The target is the probable endolytic peptidoglycan transglycosylase RlpA from Chitinophagaceae.

Target sequence: MQGQSKDNASASQRTIYGLASYYANKFEGRLTANGEVFSQSKLTAACNVFPLGTKLKVTNLRNRKSVIVRTNDRLHPNTRRIIDLTYTAASKLGFIHAGLARVRIEVVTDK

Starting minibinder sequence: DEEEEEFYREIADVLVENYVLGGLSELSKREWKRLMRRVPSENPERVLRKVKKKLRRFVKAEGMSEEELERIEEIVEEVIERRAREQ

In silico complex, binder last:
Amino acid sequence: MQGQSKDNASASQRTIYGLASYYANKFEGRLTANGEVFSQSKLTAACNVFPLGTKLKVTNLRNRKSVIVRTNDRLHPNTRRIIDLTYTAASKLGFIHAGLARVRIEVVTDK
Amino acid sequence: DEEEEEFYREIADVLVENYVLGGLSELSKREWKRLMRRVPSENPERVLRKVKKKLRRFVKAEGMSEEELERIEEIVEEVIERRAREQ
């Protein structure tokens, strides 16, 4: 009698919370941690929790807006914020005026 | 309440960091220390005023109370004063 194989492995579900901010314009054109050219017009982020190249869904907890970004940079280890976003990502999240947002960050799994 | 106070201190620290660093995300440990040391080189009253303005915007956006705003403003003042003395 053939036993039923059960795959209980789930996609890695890493959800973290913290304060998000966004880059100053003076970083335009500088190299990020993975060697890419930084641009405020891209949907990218600095985050130390996930490998570079990870796609993240970032949700502003106040207004429930979300954006998908790809990590390409690192934060200084002493900073208290969890993620820095490009201007475009922060604008889509609606917190440019507030300057910071409380966010939920989830890894986006491949389809 | 200790969790609330830690959250308020986190907000204050991040706002002061953002003022000093301009939202810089990638810095060496040496550069980070150097820039954070430079906050006291500006007029502390001007720094405080600008950080409080950003704080008020954040607090309003989050729907936090006036009491919470006042407490975080006190912490911002402490952070700026401490950094000024450490130079």

All structures and binding effects described here are predicted by computation, and none has been measured.

The first candidate, E10I/E17A/S25V, has a predicted affinity far below that of its parent, the starting design. In the parent's first helix, E10 packs against target L19 and R80, while E17 hydrogen-bonds to target T79 and forms a salt bridge with R81. Binder loop residue S25 only grazes the target. Alanine cannot supply the polar contacts of E17, a plausible cost, but the candidate has no reliable bound model and the mutations cannot be judged separately.

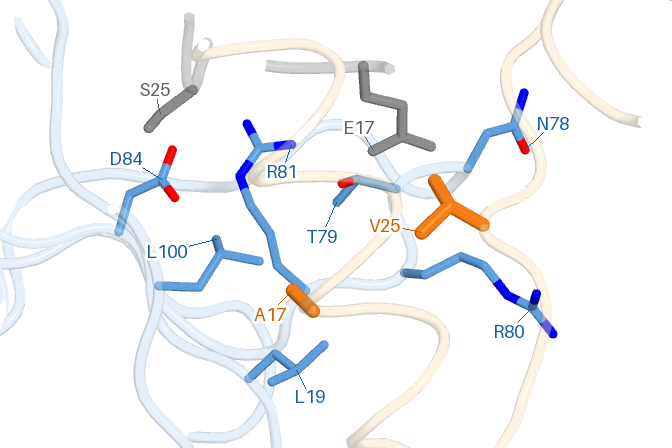
S25V and E17A overlaid on the parent's pose near target T79, R80 and R81, with old side chains in gray, new ones in orange and target residues in blue. Dashes in these pictures mark polar contacts in a single prediction; only those that persist from model to model count as bonds in the text.

Next is F7W/G23L, whose modelled binding is much weaker than the parent's. Binder F7, in the first helix, rests against target L19 and R102, and loop residue G23 lies lightly against target Y23, F27, R81 and D84. Both mutations add bulk, so crowding is possible, although the new contacts cannot be established.

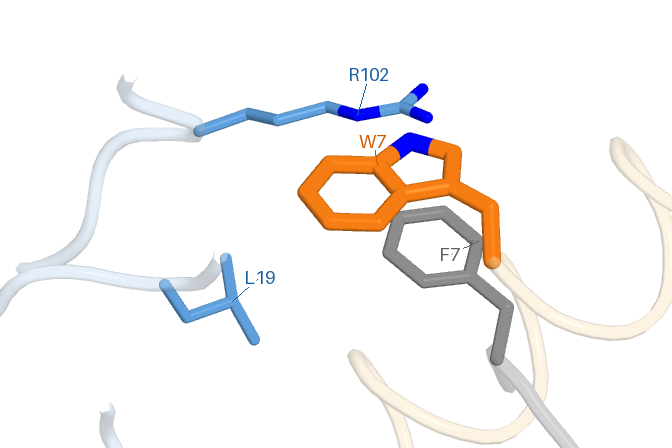
Binder mutation F7W beside target L19 and R102.

Following F7E/G23M, the binder is expected to hold the target less tightly. Glutamate might pair with target R102, but it gives up the aromatic surface that covers L19. Methionine puts a long side chain where the binder loop had none. With no dependable pose, either mutation could be responsible.

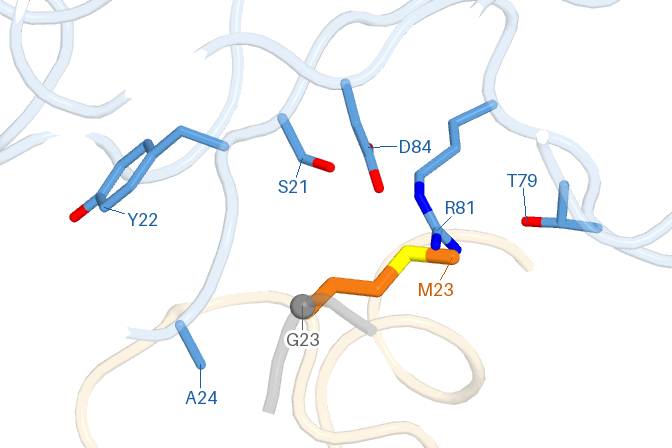
G23M overlaid on the parent's pose, with target S21, Y22, A24, R81 and D84.

F7L/E62M amounts to a large downgrade in predicted binding. Leucine keeps binder position 7 hydrophobic but lacks the flat ring. In the third helix, E62 lies against target R62 and R102, and methionine removes a negative charge suited to those arginines. Both losses may matter, but the bound arrangement is uncertain.

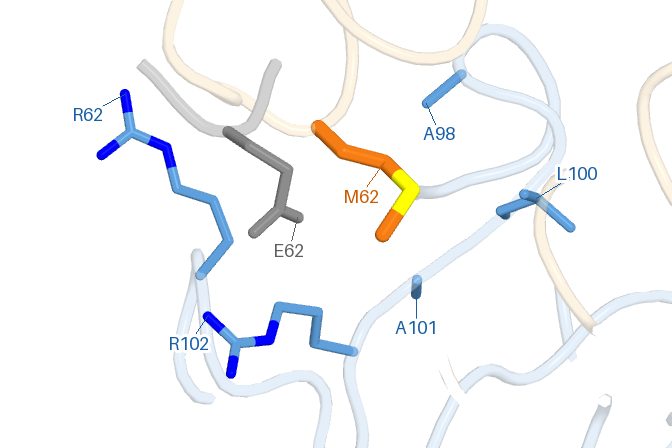
E62M placed on the parent's pose near target R62 and R102.

When introduced into the binder, L24N/R57Y impairs computed binding. In the parent, loop residue L24 packs against target F27, and R57 in the third helix meets target H97. Asparagine offers less nonpolar surface than leucine, and tyrosine replaces a flexible, charged side chain with a rigid ring. No trustworthy pose shows how either is accommodated.

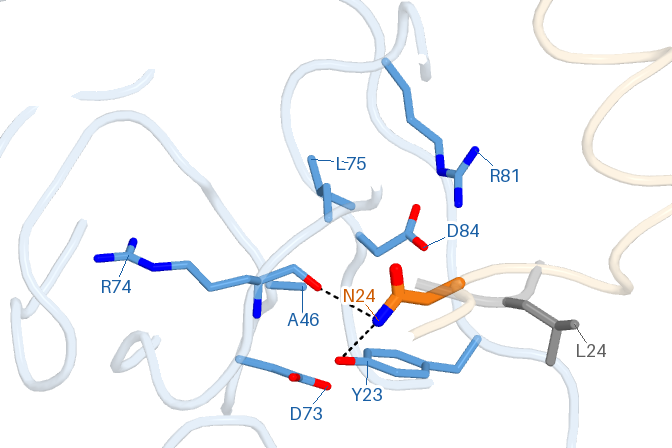
Binder mutation L24N among target Y23, A46, L75 and D84.

Once V14I/E26R is introduced, the design becomes a tighter binder in the prediction. In the first helix, I14 keeps valine's contacts with target R80, R81 and L100 and, being slightly larger, also reaches L19. In the binder loop, E26 sat close to the like charge of target D73, whereas R26 packs against D73 and A33. Fuller packing and relief of repulsion may both contribute. This candidate becomes the parent.

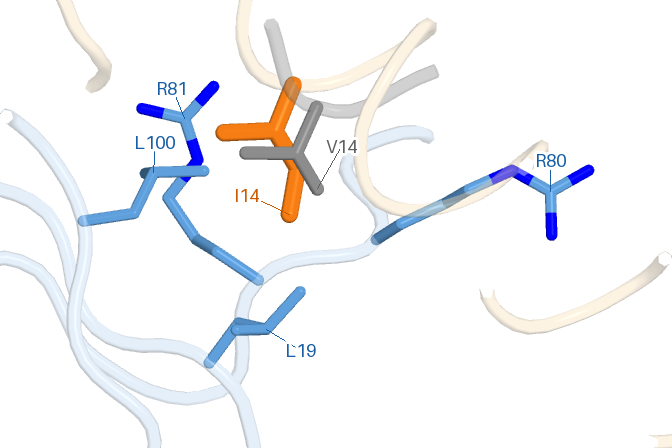
Binder mutation V14I with target L19, R80, R81 and L100.

The G22L/A61W candidate's computed affinity sinks far below the parent's. Both original residues interact through backbone hydrogen bonds: loop residue G22 with the main chain of target A24, and third-helix A61 with target R62. Such bonds need a close approach that large side chains could obstruct, though no reliable model confirms this.

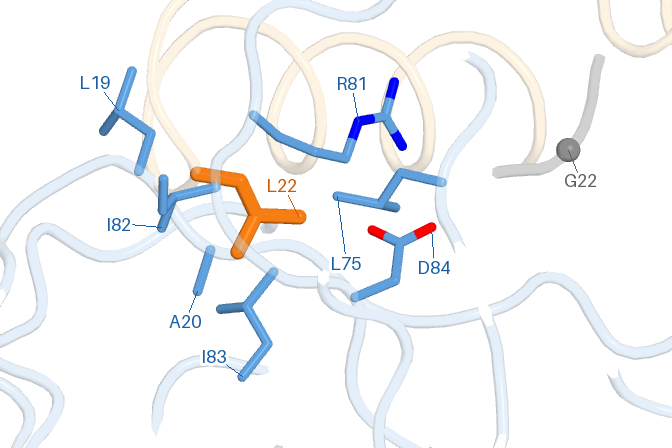
G22L superimposed on the parent's pose near target L19, A20, R81 and D84.

For F7H/W32K, predicted binding is much weaker than the parent's. Histidine makes binder position 7 smaller and more polar beside target L19. Lysine removes the broad ring with which W32, in the second helix, packs against target H76. The new contacts are unresolved. Every candidate that replaces F7 has fared worse, which suggests that phenylalanine suits this site, although each also carries another mutation.

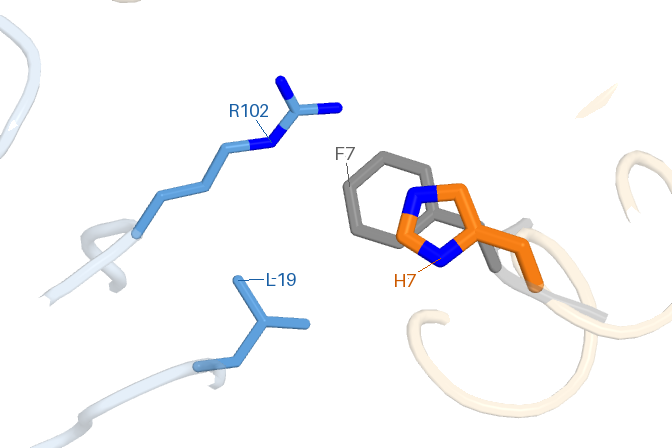
F7H overlaid on the parent's pose beside target L19 and R102.

Following E17V/L24K, the binder is predicted to bind far less tightly. Valine cannot reproduce the hydrogen bond and salt bridge from E17 to target T79 and R81. In this parent, L24 only brushes target H76, R81 and D84, so lysine would bring a charge near both acidic and basic groups. Without a credible pose, the loss of E17 remains only one reasonable explanation.

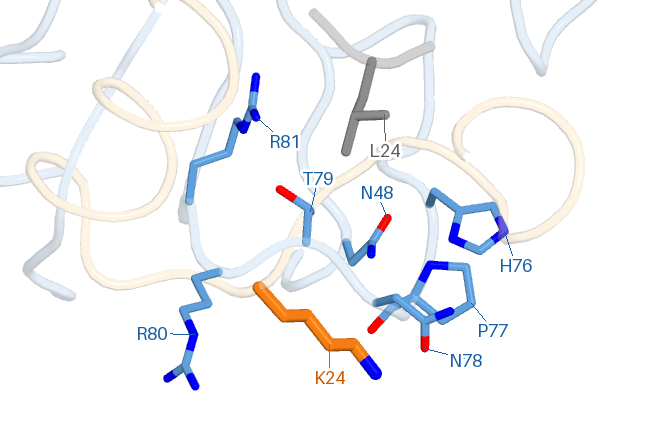
L24K placed on the parent's pose near target H76, N78, T79 and R81.

Think of L21A/F58I as a large downgrade to modelled binding. Binder L21, at the end of the first helix, makes a backbone hydrogen bond with target K26, which alanine could in principle retain. F58 in the third helix covers target L19 and L100, and the shorter, branched isoleucine may fit that patch poorly. The candidate cannot be placed on the target with confidence.

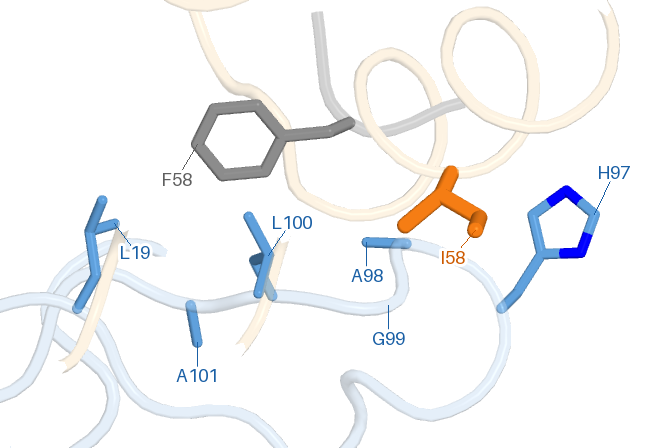
F58I superimposed on the parent's pose near target L19, H97 and L100.

When introduced into the parent, D13E/L24P/W32Y greatly improves predicted binding. In place of leucine's glancing contacts, binder P24 packs against target Y23, A46 and D84. Y32 keeps an aromatic ring on target H76 and also reaches N78, and binder L27 gains a backbone hydrogen bond to target H76. In the first helix, E13 still lies against target R80 but loses the salt bridge that D13 made.

Proline restricts the backbone and may hold the loop in a shape that fits the target, but its effect is not isolated from the others. All three mutations are carried forward in the new parent.

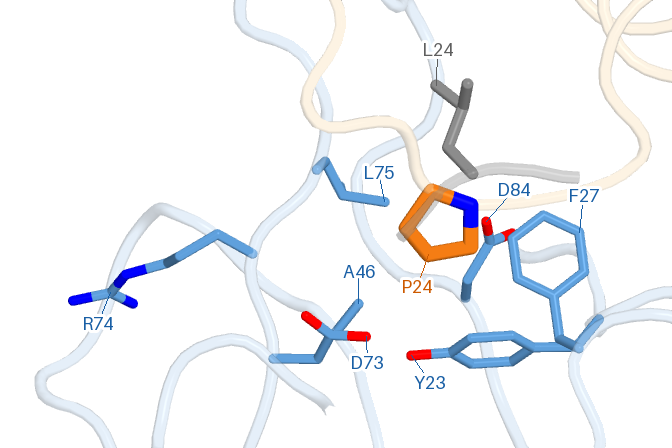
Binder mutation L24P among target Y23, F27, A46, L75 and D84.

Once L21Q/E62D is introduced, the design is expected to be a much weaker binder. Q21 retains the backbone hydrogen bond to target K26. D62 exchanges glutamate's packing against target R102 for a salt bridge to it and a backbone hydrogen bond to target R62. Elsewhere, binder P24 loses contact with target A46. Lost packing may outweigh the new polar contacts, but these changes do not readily explain so large a decline.

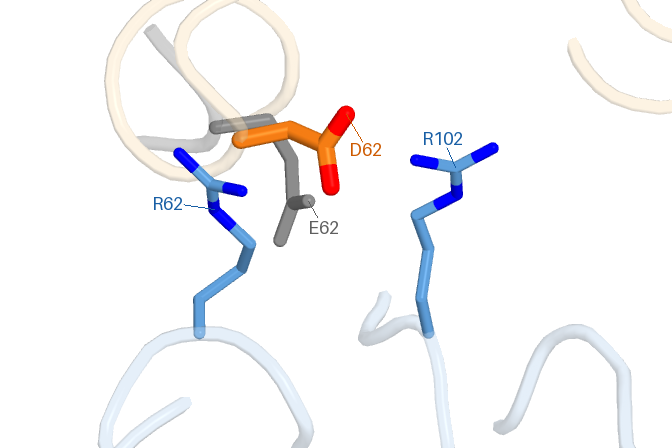
Binder mutation E62D beside target R62 and R102.

The predicted affinity of E17Y/Y32S/E62Y falls far below the parent's. The tyrosines remove the binder's negative charges next to target R81 and R102 and add bulk at both sites. Serine is probably too small to replace the ring lying against target H76 and N78. No convincing pose emerges to distinguish among these costs.

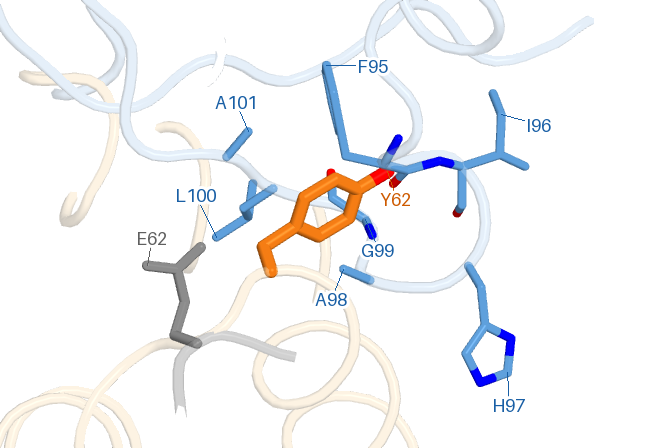
E62Y overlaid on the parent's pose near target H97, A98 and L100.

With R9A/E10R/F58L, computed binding is much weaker than the parent's. Binder R9, in the first helix, scarcely meets target R80, so alanine removes little direct contact. E10R, however, reverses a charge beside that arginine and could repel it. F58L, like F58I, takes the aromatic ring away from target L19 and L100. These readings rest on the parent's structure, since the candidate's pose is uncertain.

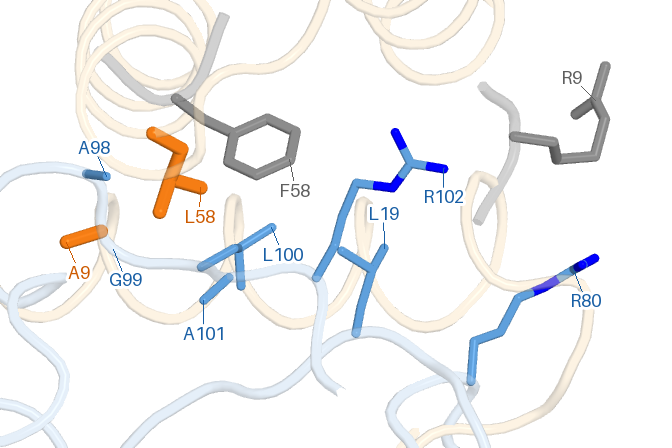
F58L and R9A placed on the parent's pose with target L19, R80 and L100.

Following E17D/E62D, the binder is expected to bind far less tightly. D17 keeps its charge but makes no persistent target contact, apparently being too short to reach target T79 and R81. D62 packs against and forms salt bridges with target R62 and R102, and adds a backbone hydrogen bond to the former. Binder G23 also gains a backbone hydrogen bond to target R81, and P24 reaches target L75.

A decline despite these gains suggests that the length of E17 matters. E62D could share the blame, however, because both candidates that contain it fare poorly.

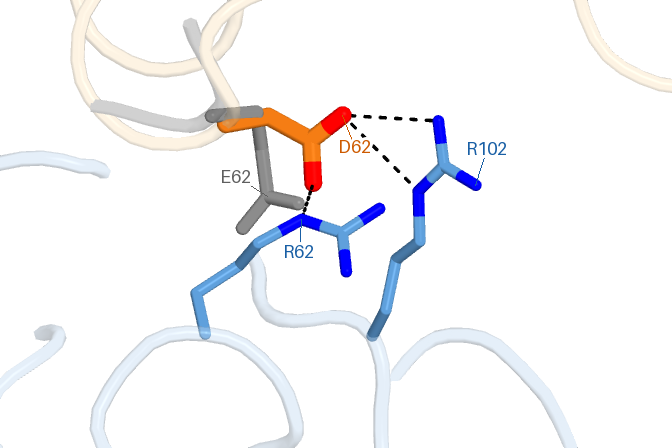
Binder mutation E62D with the target arginines R62 and R102.

K29N/L35E is an upgrade to predicted binding. Both positions lie in the binder's second helix. K29 only skims target H76, and N29 makes similarly light contact with H76 and N78. Neither leucine nor glutamate at position 35 touches the target consistently. Binder P24 gains packing against target L75, which hints at an indirect adjustment of the loop, but the mutated residues' own contacts do not explain the improvement. Both mutations are kept.

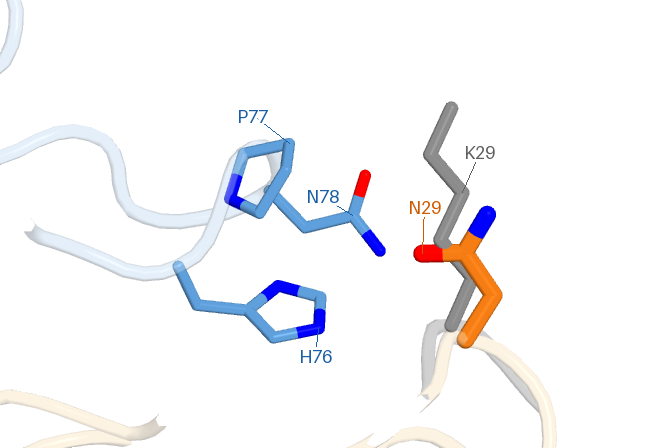
Binder mutation K29N near target H76, P77 and N78.

The best design overall is therefore D13E/V14I/L24P/E26R/K29N/W32Y/L35E. Its predicted binding is far better than that of the starting design, and its interface is modelled with confidence.

Final sequence: DEEEEEFYREIAEILVENYVLGGPSRLSNREYKREMRRVPSENPERVLRKVKKKLRRFVKAEGMSEEELERIEEIVEEVIERRAREQ

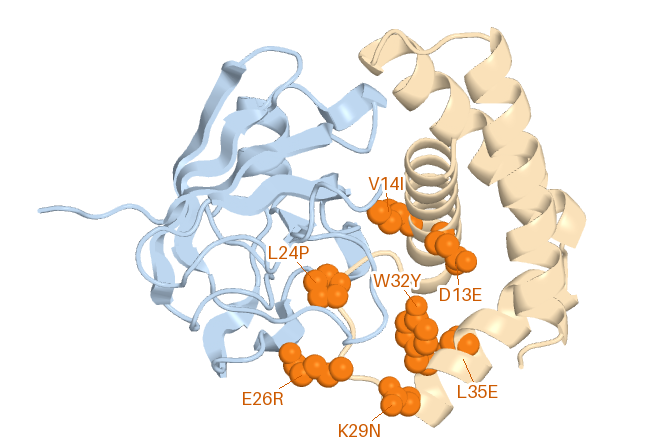
The whole final complex, with the target in pale blue, the binder in pale orange and side chains that differ from the start as orange spheres.

The predictions favor a binder that covers target L19 and L100 with closely fitting hydrophobic side chains: phenylalanine at binder positions 7 and 58, isoleucine at 14 and leucine at 15. For the surrounding target arginines, they favor acidic partners, with binder E10 and E13 against R80, E62 against R102, and E17 reaching both T79 and R81.

In the binder loop, the favored pattern is glycine at 22 and 23, proline at 24 against target Y23, A46, L75 and D84, and arginine at 26. In the final design, that arginine forms a salt bridge with target D73 and a hydrogen bond to the backbone of target L31. Backbone hydrogen bonds from binder L21, G22 and L27 support this stretch, and an aromatic residue at 32 covers target H76 and N78.

Because every candidate combines mutations, preferences at single positions remain inferences. With that limit, the predictions argue against adding bulk at the binder's loop glycines or A61, replacing F7 or F58, removing the ring at 32, shortening or neutralizing E17 or E62, and placing like charges beside target D73 or R80.